# Changing a minibinder against a DUF2218 domain protein

The target is a DUF2218 domain-containing protein from Alphaproteobacteria.

Target sequence: MTITATVPTTSASRYLQQLCKHWSHKFEVRFDTDRGDIAFPMGAIHMEAQPDALIVSLEPSPEADVGRFKQVVADHLDRFAFREAPLSFDWQ

Starting binder: NNNMTRDEIIEEIDVLIIRIIEILKEIAEEKKKEDSGEREAKIRELRRELREAIRKVIYLLEKLQ

A model of the two together, with the target as the first chain:
């Protein structure tokens, strides 16, 4: 199943690229200024940068702890977004 | 706090380097503004934050030895 958060921010592209570059050393990652995909151990991470929001979608693997998956992603984005953290993750 | 693993130390250093780069960009942008007390106060605060982040990186590098 796909779990999605809309994260209000005017710096979406910056955070997307920071997370993708950070994890590109350990995982399979594809990204540009607008979209990012990460093959993370707990499941797939997809991001879309919009002018006023970062859209974060998770596809948990069957055995993943969904709560931990959400927390790991949110924690990393909050650390990159140190000027405006905590970001608001509206997980649906 | 708890002892960090080697991988956790490396990851924290990576995050701190990203923060340092952003602070440097902010200083550069502030220097483009006309001189003022507000500009100088902002640059001073940014330099304080920069020193703190660098000190943390040095501390973590020492733990990797």
């Amino acid at each position: 199943m796909t779990i999605t958060a809309t994260v209000p921010t005017t710096s979406a592209s910056r955070y997307l690229q920071q997370l993708c570059k950070h994890w590109s050393h350990k995982f399979e990652v594809r990204f540009d200024t607008d979209r990012g995909d990460i093959a993370f151990p707990m499941g797939a991470i997809h991001m879309e940068a919009q002018p006023d929001a970062l859209i974060v979608s998770l596809e948990p693997s069957p055995e993943a702890d969904v709560g931990r998956f959400k927390q790991v992603v949110a924690d990393h984005l909050d650390r990159f977004a140190f000027r405006e953290a905590p970001l608001s993750f509206d997980w649906q | 706090n708890n002892n960090m693993t080697r991988d956790e130390i490396i990851e924290e250093i990576d995050v701190l380097i990203i923060r340092i780069i952003e602070i440097l960009k902010e200083i550069a942008e502030e220097k483009k503004k006309e001189d003022s007390g507000e500009r100088e106060a902002k640059i001073r605060e940014l330099r304080r934050e920069l020193r703190e982040a660098i000190r943390k990186v040095i501390y973590l590098l020492e733990k990797l030895q």

Every structure and binding effect here comes from a prediction model, so each is a plausible estimate rather than a measurement.

## 1. E26W

The binder's E26 lies against the target's R83 and forms a salt bridge with it. What is the verdict on E26W?

It is predicted to be detrimental, so the start remains the working design. The variant has no reliable modelled placement, perhaps because tryptophan cannot replace the charge pairing.

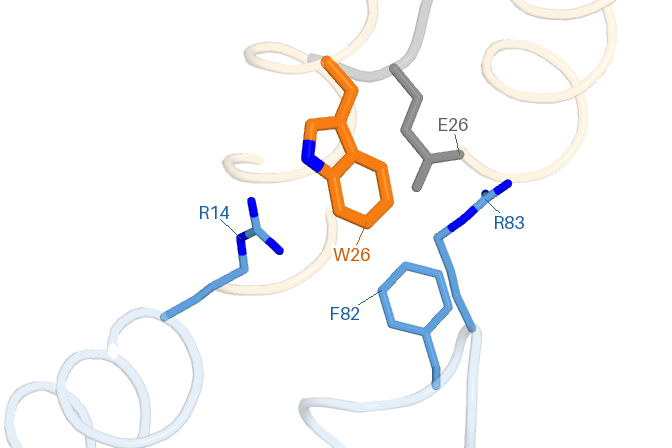
E26W near the target's R14, F82 and R83, with the old side chain gray, the new one orange and target residues blue. These views use one predicted model apiece and draw its polar contacts as dashes; only those that persist from model to model count as bonds in the text.

## 2. D7E

The binder's D7 has no steady partner on the target. Following D7E, how does binding compare with the working design?

Predicted binding is comparable, and the change is not kept. E7 only grazes the target's K26, and a few contacts shift elsewhere. This peripheral position seems to accept either acid.

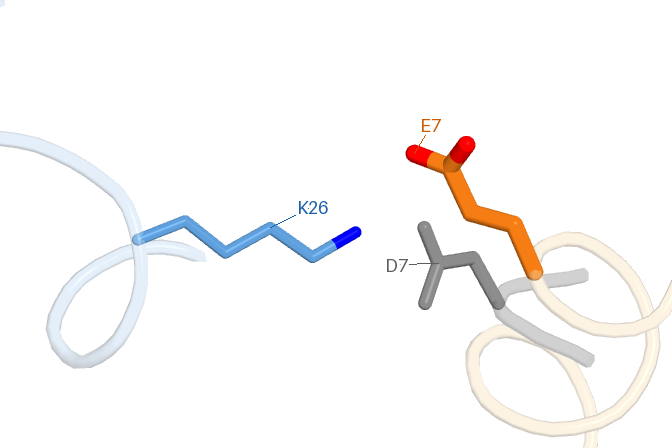
D7E beside the target's K26.

## 3. I18F + R19V

The binder's I18 rests on the target's Q18 and F80, and its R19 on the target's F82. What happens with I18F + R19V?

Predicted binding weakens. No clear bound arrangement emerges, so contacts cannot explain the loss or assign it to either change.

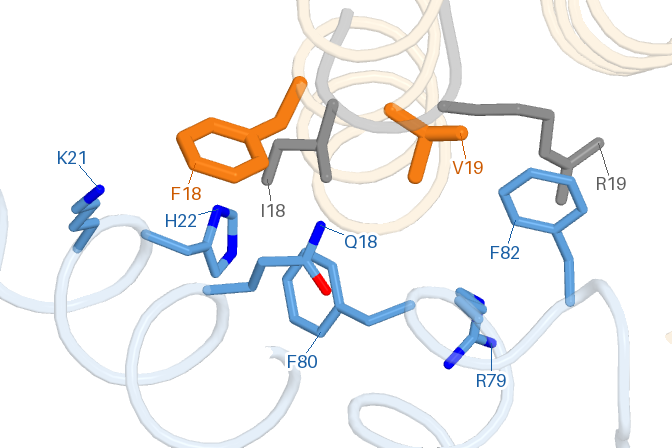
I18F + R19V among the target's Q18, H22, F80 and F82.

## 4. E11D + I18Q

The binder's E11 hydrogen-bonds to the target's H22 and H76, while its I18 touches the target's Q18 and F80. Does E11D + I18Q damage the interface?

No, predicted binding improves greatly, and this becomes the working design. D11 keeps both hydrogen bonds, lies against both histidines and adds a salt bridge to the target's R79. The new glutamine keeps isoleucine's contacts and hydrogen-bonds to the backbone of the target's Q18. The binder's R19 also gains a hydrogen bond to the R79 backbone. The shorter acid plausibly fits its polar site better, though this variant cannot separate the two changes.

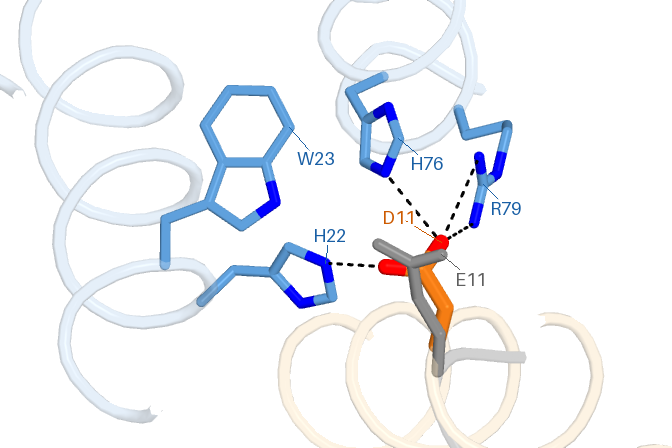
E11D with the target's H22, W23, H76 and R79.

## 5. V15N

The binder's V15 nestles against the target's R79 and F80. Can V15N be made without losing binding?

No, binding is expected to drop sharply, and the complex cannot be modelled with confidence. A polar amide probably pays a price for shedding water against the target's F80 ring.

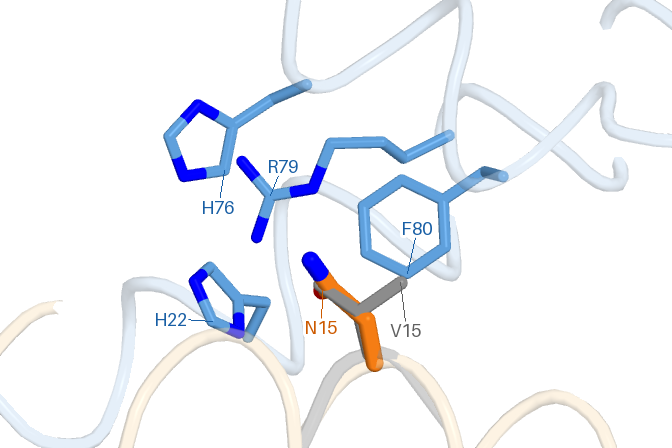
V15N laid onto the working design's pose, near the target's H22, H76, R79 and F80.

## 6. V15F + R19V

The binder's V15 touches the target's R79 and F80, while its R19 meets the target's F82 and R79 backbone. What is the verdict on V15F + R19V?

The prediction is strongly detrimental, with no trustworthy placement. Phenylalanine may crowd position 15, valine may be too short at 19, or both.

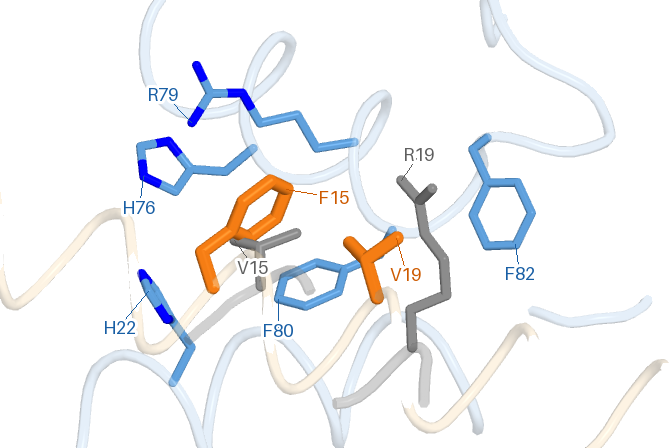
V15F + R19V with the target's R79, F80 and F82.

## 7. Q18R

The binder's Q18 touches the target's Q18 and F80, hydrogen-bonding to the former's backbone. Following Q18R, how does the binder compare?

It is predicted to bind worse than the working design. Arginine keeps the target's F80 but leaves its Q18 for K21 and H22, bonding to the K21 backbone. The lost contact and a positive charge beside lysine are possible costs.

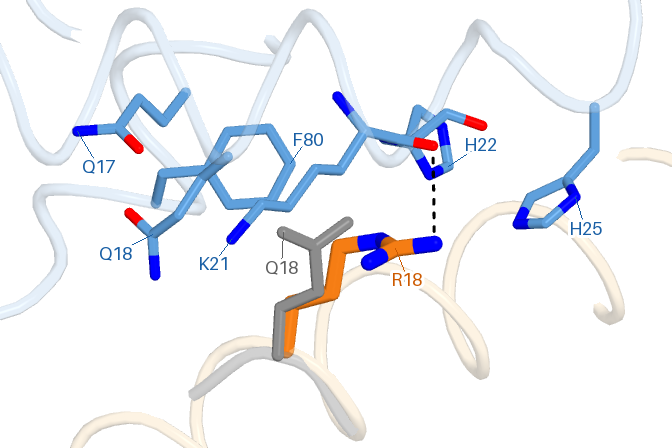
The binder's Q18R among the target's Q18, K21, H22 and F80.

## 8. D14Y + I23W

The binder's D14 leans on and hydrogen-bonds to the target's H22, while its I23 just brushes the target's F82 and R83. What happens with D14Y + I23W?

Predicted binding gets much weaker, and the binder's position becomes uncertain. Either ring could be too bulky, and tyrosine may forfeit the bond to histidine.

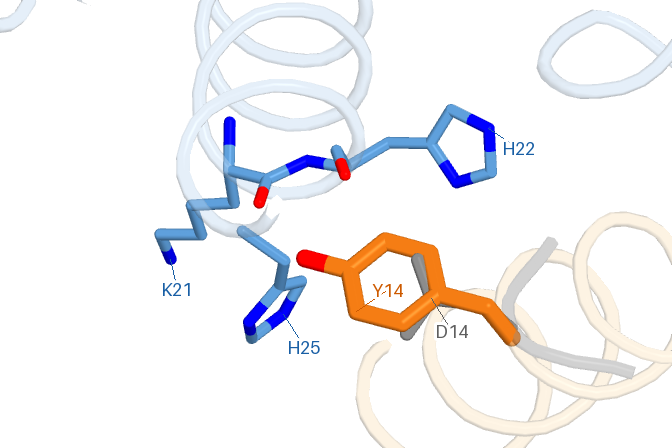
D14Y laid onto the working design's pose, beside the target's K21, H22 and H25.

## 9. R47I

R47, on the binder's second helix, makes no lasting contact with the target. Does R47I harm the interface?

No, binding is expected to hold, though the change is not carried forward. Isoleucine also stays clear of the target, which probably explains the indifference.

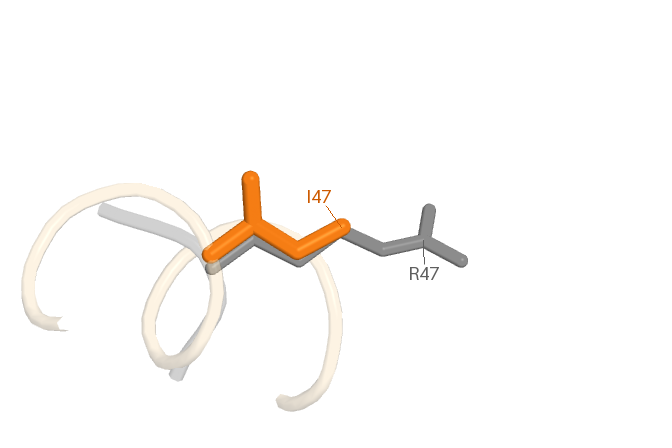
R47I, with no target residue close enough to draw.

## 10. E12W + L46Y

The binder's E12 forms a salt bridge with the target's R79, and its L46 skims the target's R83. Is E12W + L46Y safe for binding?

No, predicted binding falls steeply, with no convincing bound structure. Losing the salt bridge is a plausible cause, although the tyrosine may contribute.

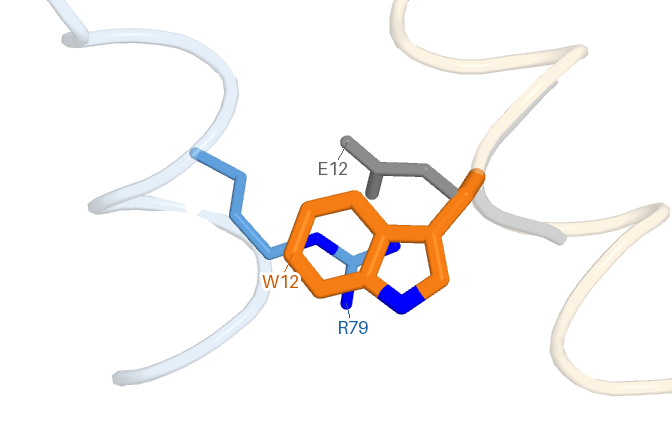
E12W laid onto the working design's pose, next to the target's R79.

## 11. D14K + R19W

The binder's D14 bonds to the target's H22, and its R19 engages the target's R79 backbone and F82. What is the verdict on D14K + R19W?

It is predicted to be very harmful, and the complex is left unresolved. Reversing the charge at 14 and putting a rigid ring at 19 could each break a hydrogen bond.

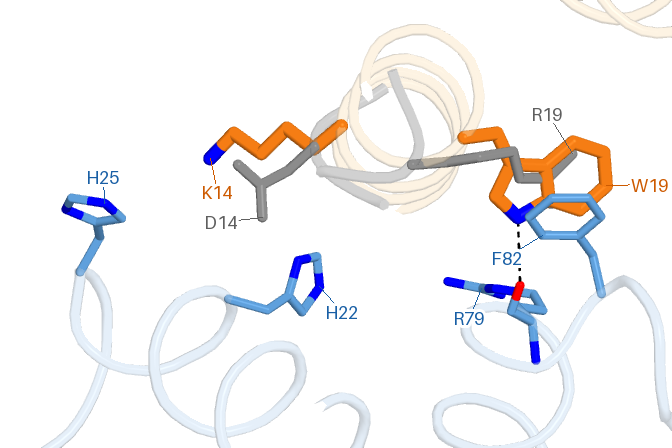
D14K + R19W with the target's H22, H25, R79 and F82.

## 12. D14R + R19F

The same two binder residues hold the target's H22, R79 and F82. After D14R + R19F, how does binding compare?

It is computed to be far worse than in the working design, without a dependable placement. Again both the acid at 14 and the arginine at 19 are gone, so either loss could be responsible.

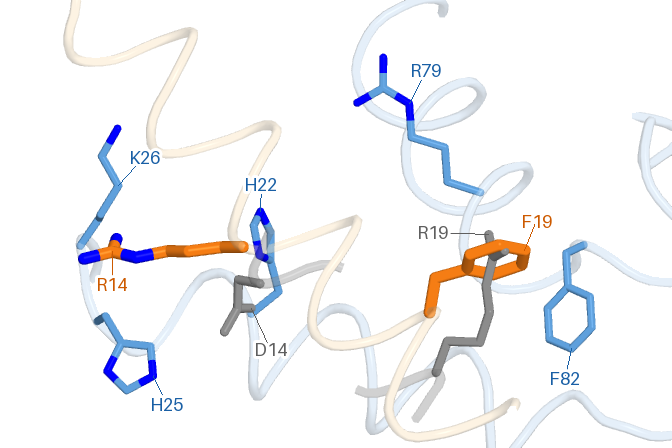
D14R + R19F near the target's H22, K26, R79 and F82.

## 13. E12V + D14E

The binder's E12 pairs with the target's R79, and its D14 with the target's H22. What does E12V + D14E do to binding?

Predicted binding weakens greatly, and the modelled arrangement is unreliable. Valine cannot form the salt bridge, and glutamate may overshoot the histidine despite keeping the charge.

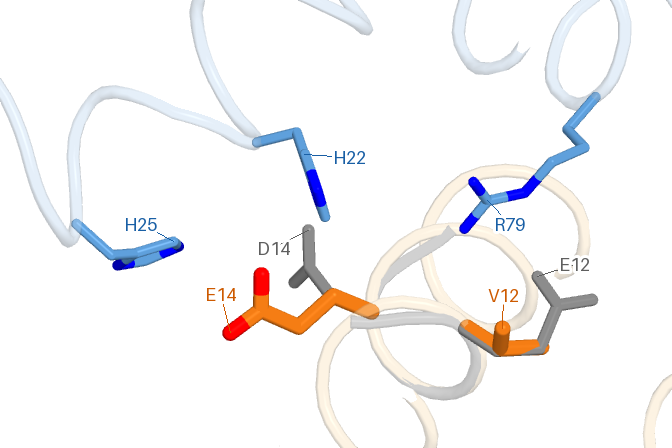
E12V + D14E laid onto the working design's pose, by the target's H22, H25 and R79.

## 14. Q18F

The binder's Q18 lies against the target's Q18 and F80, with a hydrogen bond to the former's backbone. Does Q18F damage the interface?

No, it is predicted to benefit binding and becomes the working design, retaining D11. The ring spreads across the target's Q18, K21, H22 and F80, and this broader packing probably outweighs the lost hydrogen bond. The binder's E22 gains a hydrogen bond to the target's Q18, and both E22 and I23 settle against the target's F82. Some contacts go, including the bond from the binder's R19 to the target's backbone.

This hints that R19V was the burden in variant 3, although position 11 also differed there.

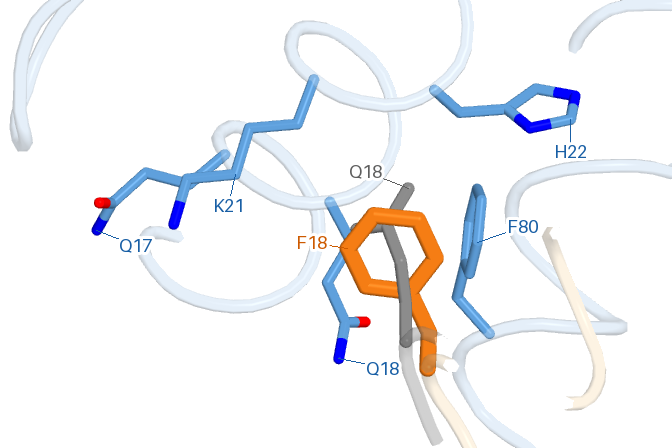
The binder's Q18F among the target's Q18, K21, H22 and F80.

## 15. F18Y + E49I

The binder's F18 covers the target's Q18, K21, H22 and F80, and its E49 forms a salt bridge with the target's R83. Can F18Y + E49I be made without losing binding?

No, a large drop is predicted. Y18 and the binder's E22 both lose the target's Q18, while I49 only grazes the target's F82 and R83. The missing salt bridge is a likely cause, and the added hydroxyl may also displace the ring.

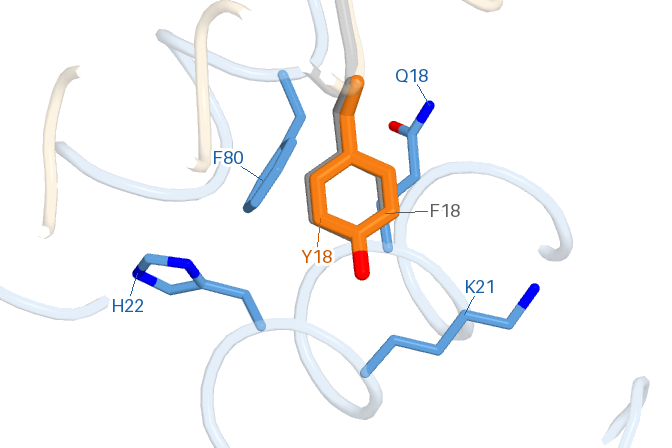
F18Y with the target's Q18, K21, H22 and F80.

## 16. V15I

The binder's V15 still rests on the target's R79 and F80. What is the verdict on V15I?

It is predicted to be neutral, so valine stays. Isoleucine also reaches the target's H22, while the binder's D11 loses its packing against the target's H76. Similar branched, nonpolar side chains appear interchangeable here.

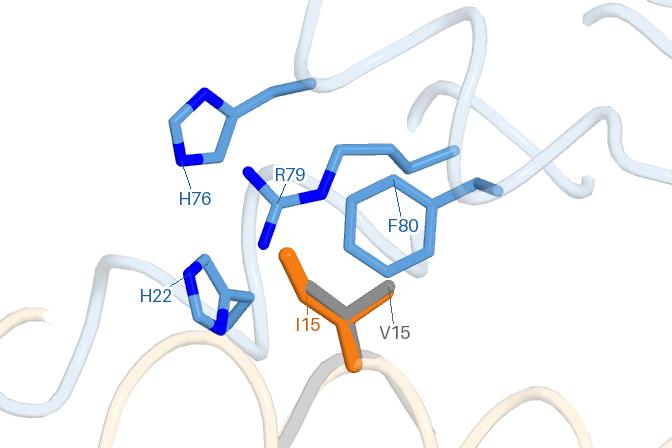
V15I near the target's H22, H76, R79 and F80.

## 17. F18W + E22D

The binder's F18 spans the target's Q18, K21, H22 and F80, and its E22 engages the target's R14, Q18 and F82. Following F18W + E22D, how does the binder compare?

It is predicted to bind far worse than the working design, and it sits differently. W18 shifts toward the target's H76 and R79, while D22 loses all its former partners and only brushes the target's H22. The larger ring may not fit the original site, or the shorter acid may fall short of the target's R14.

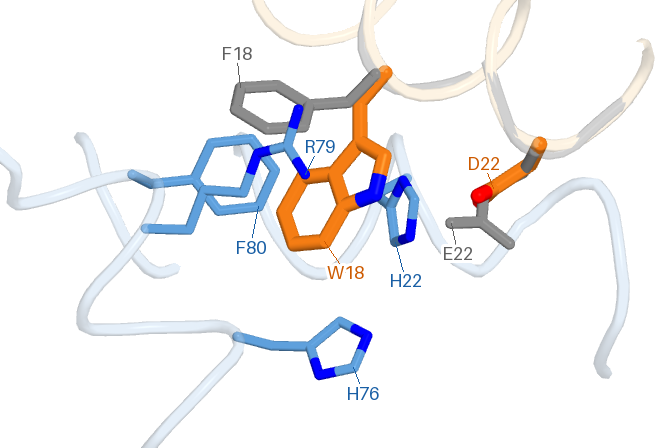
F18W + E22D with the old binder laid onto the new pose, near the target's H22, H76, R79 and F80.

## 18. E49K

From the second helix, the binder's E49 pairs with the target's R83. What happens with E49K?

Predicted binding gets much weaker. Lysine finds no steady partner, and the binder's E22 loses its hydrogen bond to the target's Q18. An attraction to R83 has probably turned into repulsion.

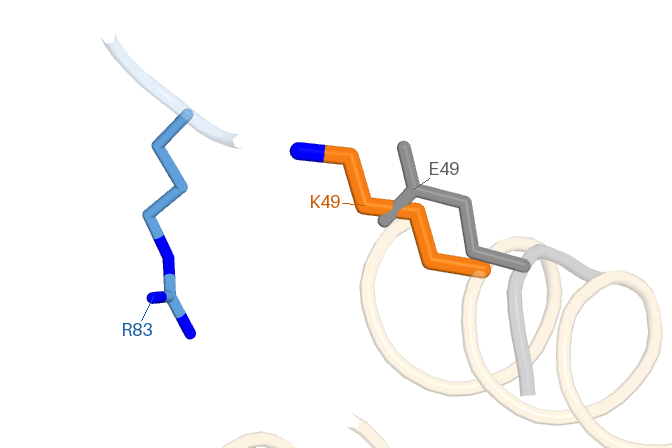
E49K and the target's R83.

## 19. D11T

The binder's D11 hydrogen-bonds to the target's H22 and H76 and forms a salt bridge with the target's R79. Does D11T hurt the interface?

Yes, predicted binding suffers badly. Threonine merely rests on H22, and the binder's F18 loses its own contact with that histidine. This site seems to need a carboxylate to link the histidines and arginine.

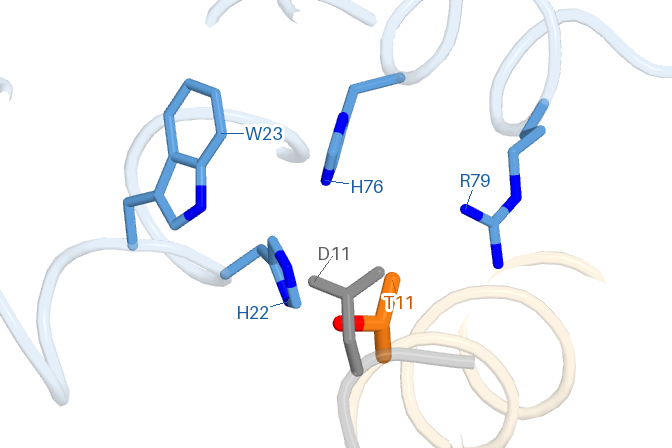
D11T with the target's H22, W23, H76 and R79.

## Which design ranks highest?

Variant 14 does. It differs from the start by E11D + I18F and is predicted to bind far better, with a confidently modelled interface.

Final binder: NNNMTRDEIIDEIDVLIFRIIEILKEIAEEKKKEDSGEREAKIRELRRELREAIRKVIYLLEKLQ

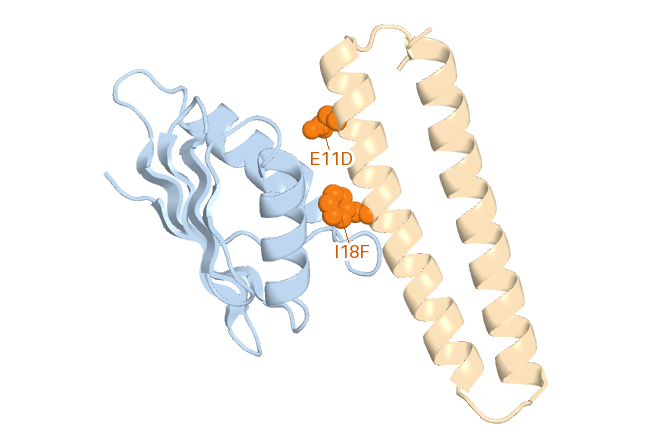
The final complex, with the target pale blue, the binder pale orange and the changed side chains, D11 and F18, as orange spheres.

## What does this target want from a binder?

The predictions favor a first helix with a nonpolar center flanked by acids. At the center, they prefer valine or isoleucine at binder position 15 and phenylalanine at 18, both against the target's F80. On one side, the binder's D11 links the target's H22, H76 and R79, supported by the binder's E12 and D14. On the other, the binder's R19 and I23 meet the target's F82, its E22 pairs with the target's R14, and its E26 and second-helix E49 pair with the target's R83. Binder positions 7 and 47 tolerate the changes tried.

Single changes argue against threonine at 11, asparagine at 15, arginine at 18, tryptophan at 26 and lysine at 49. The predictions also disfavor replacing the binder's E12, D14, R19 or E22, putting a ring at 15, or enlarging the ring at 18, though that evidence comes only from paired changes.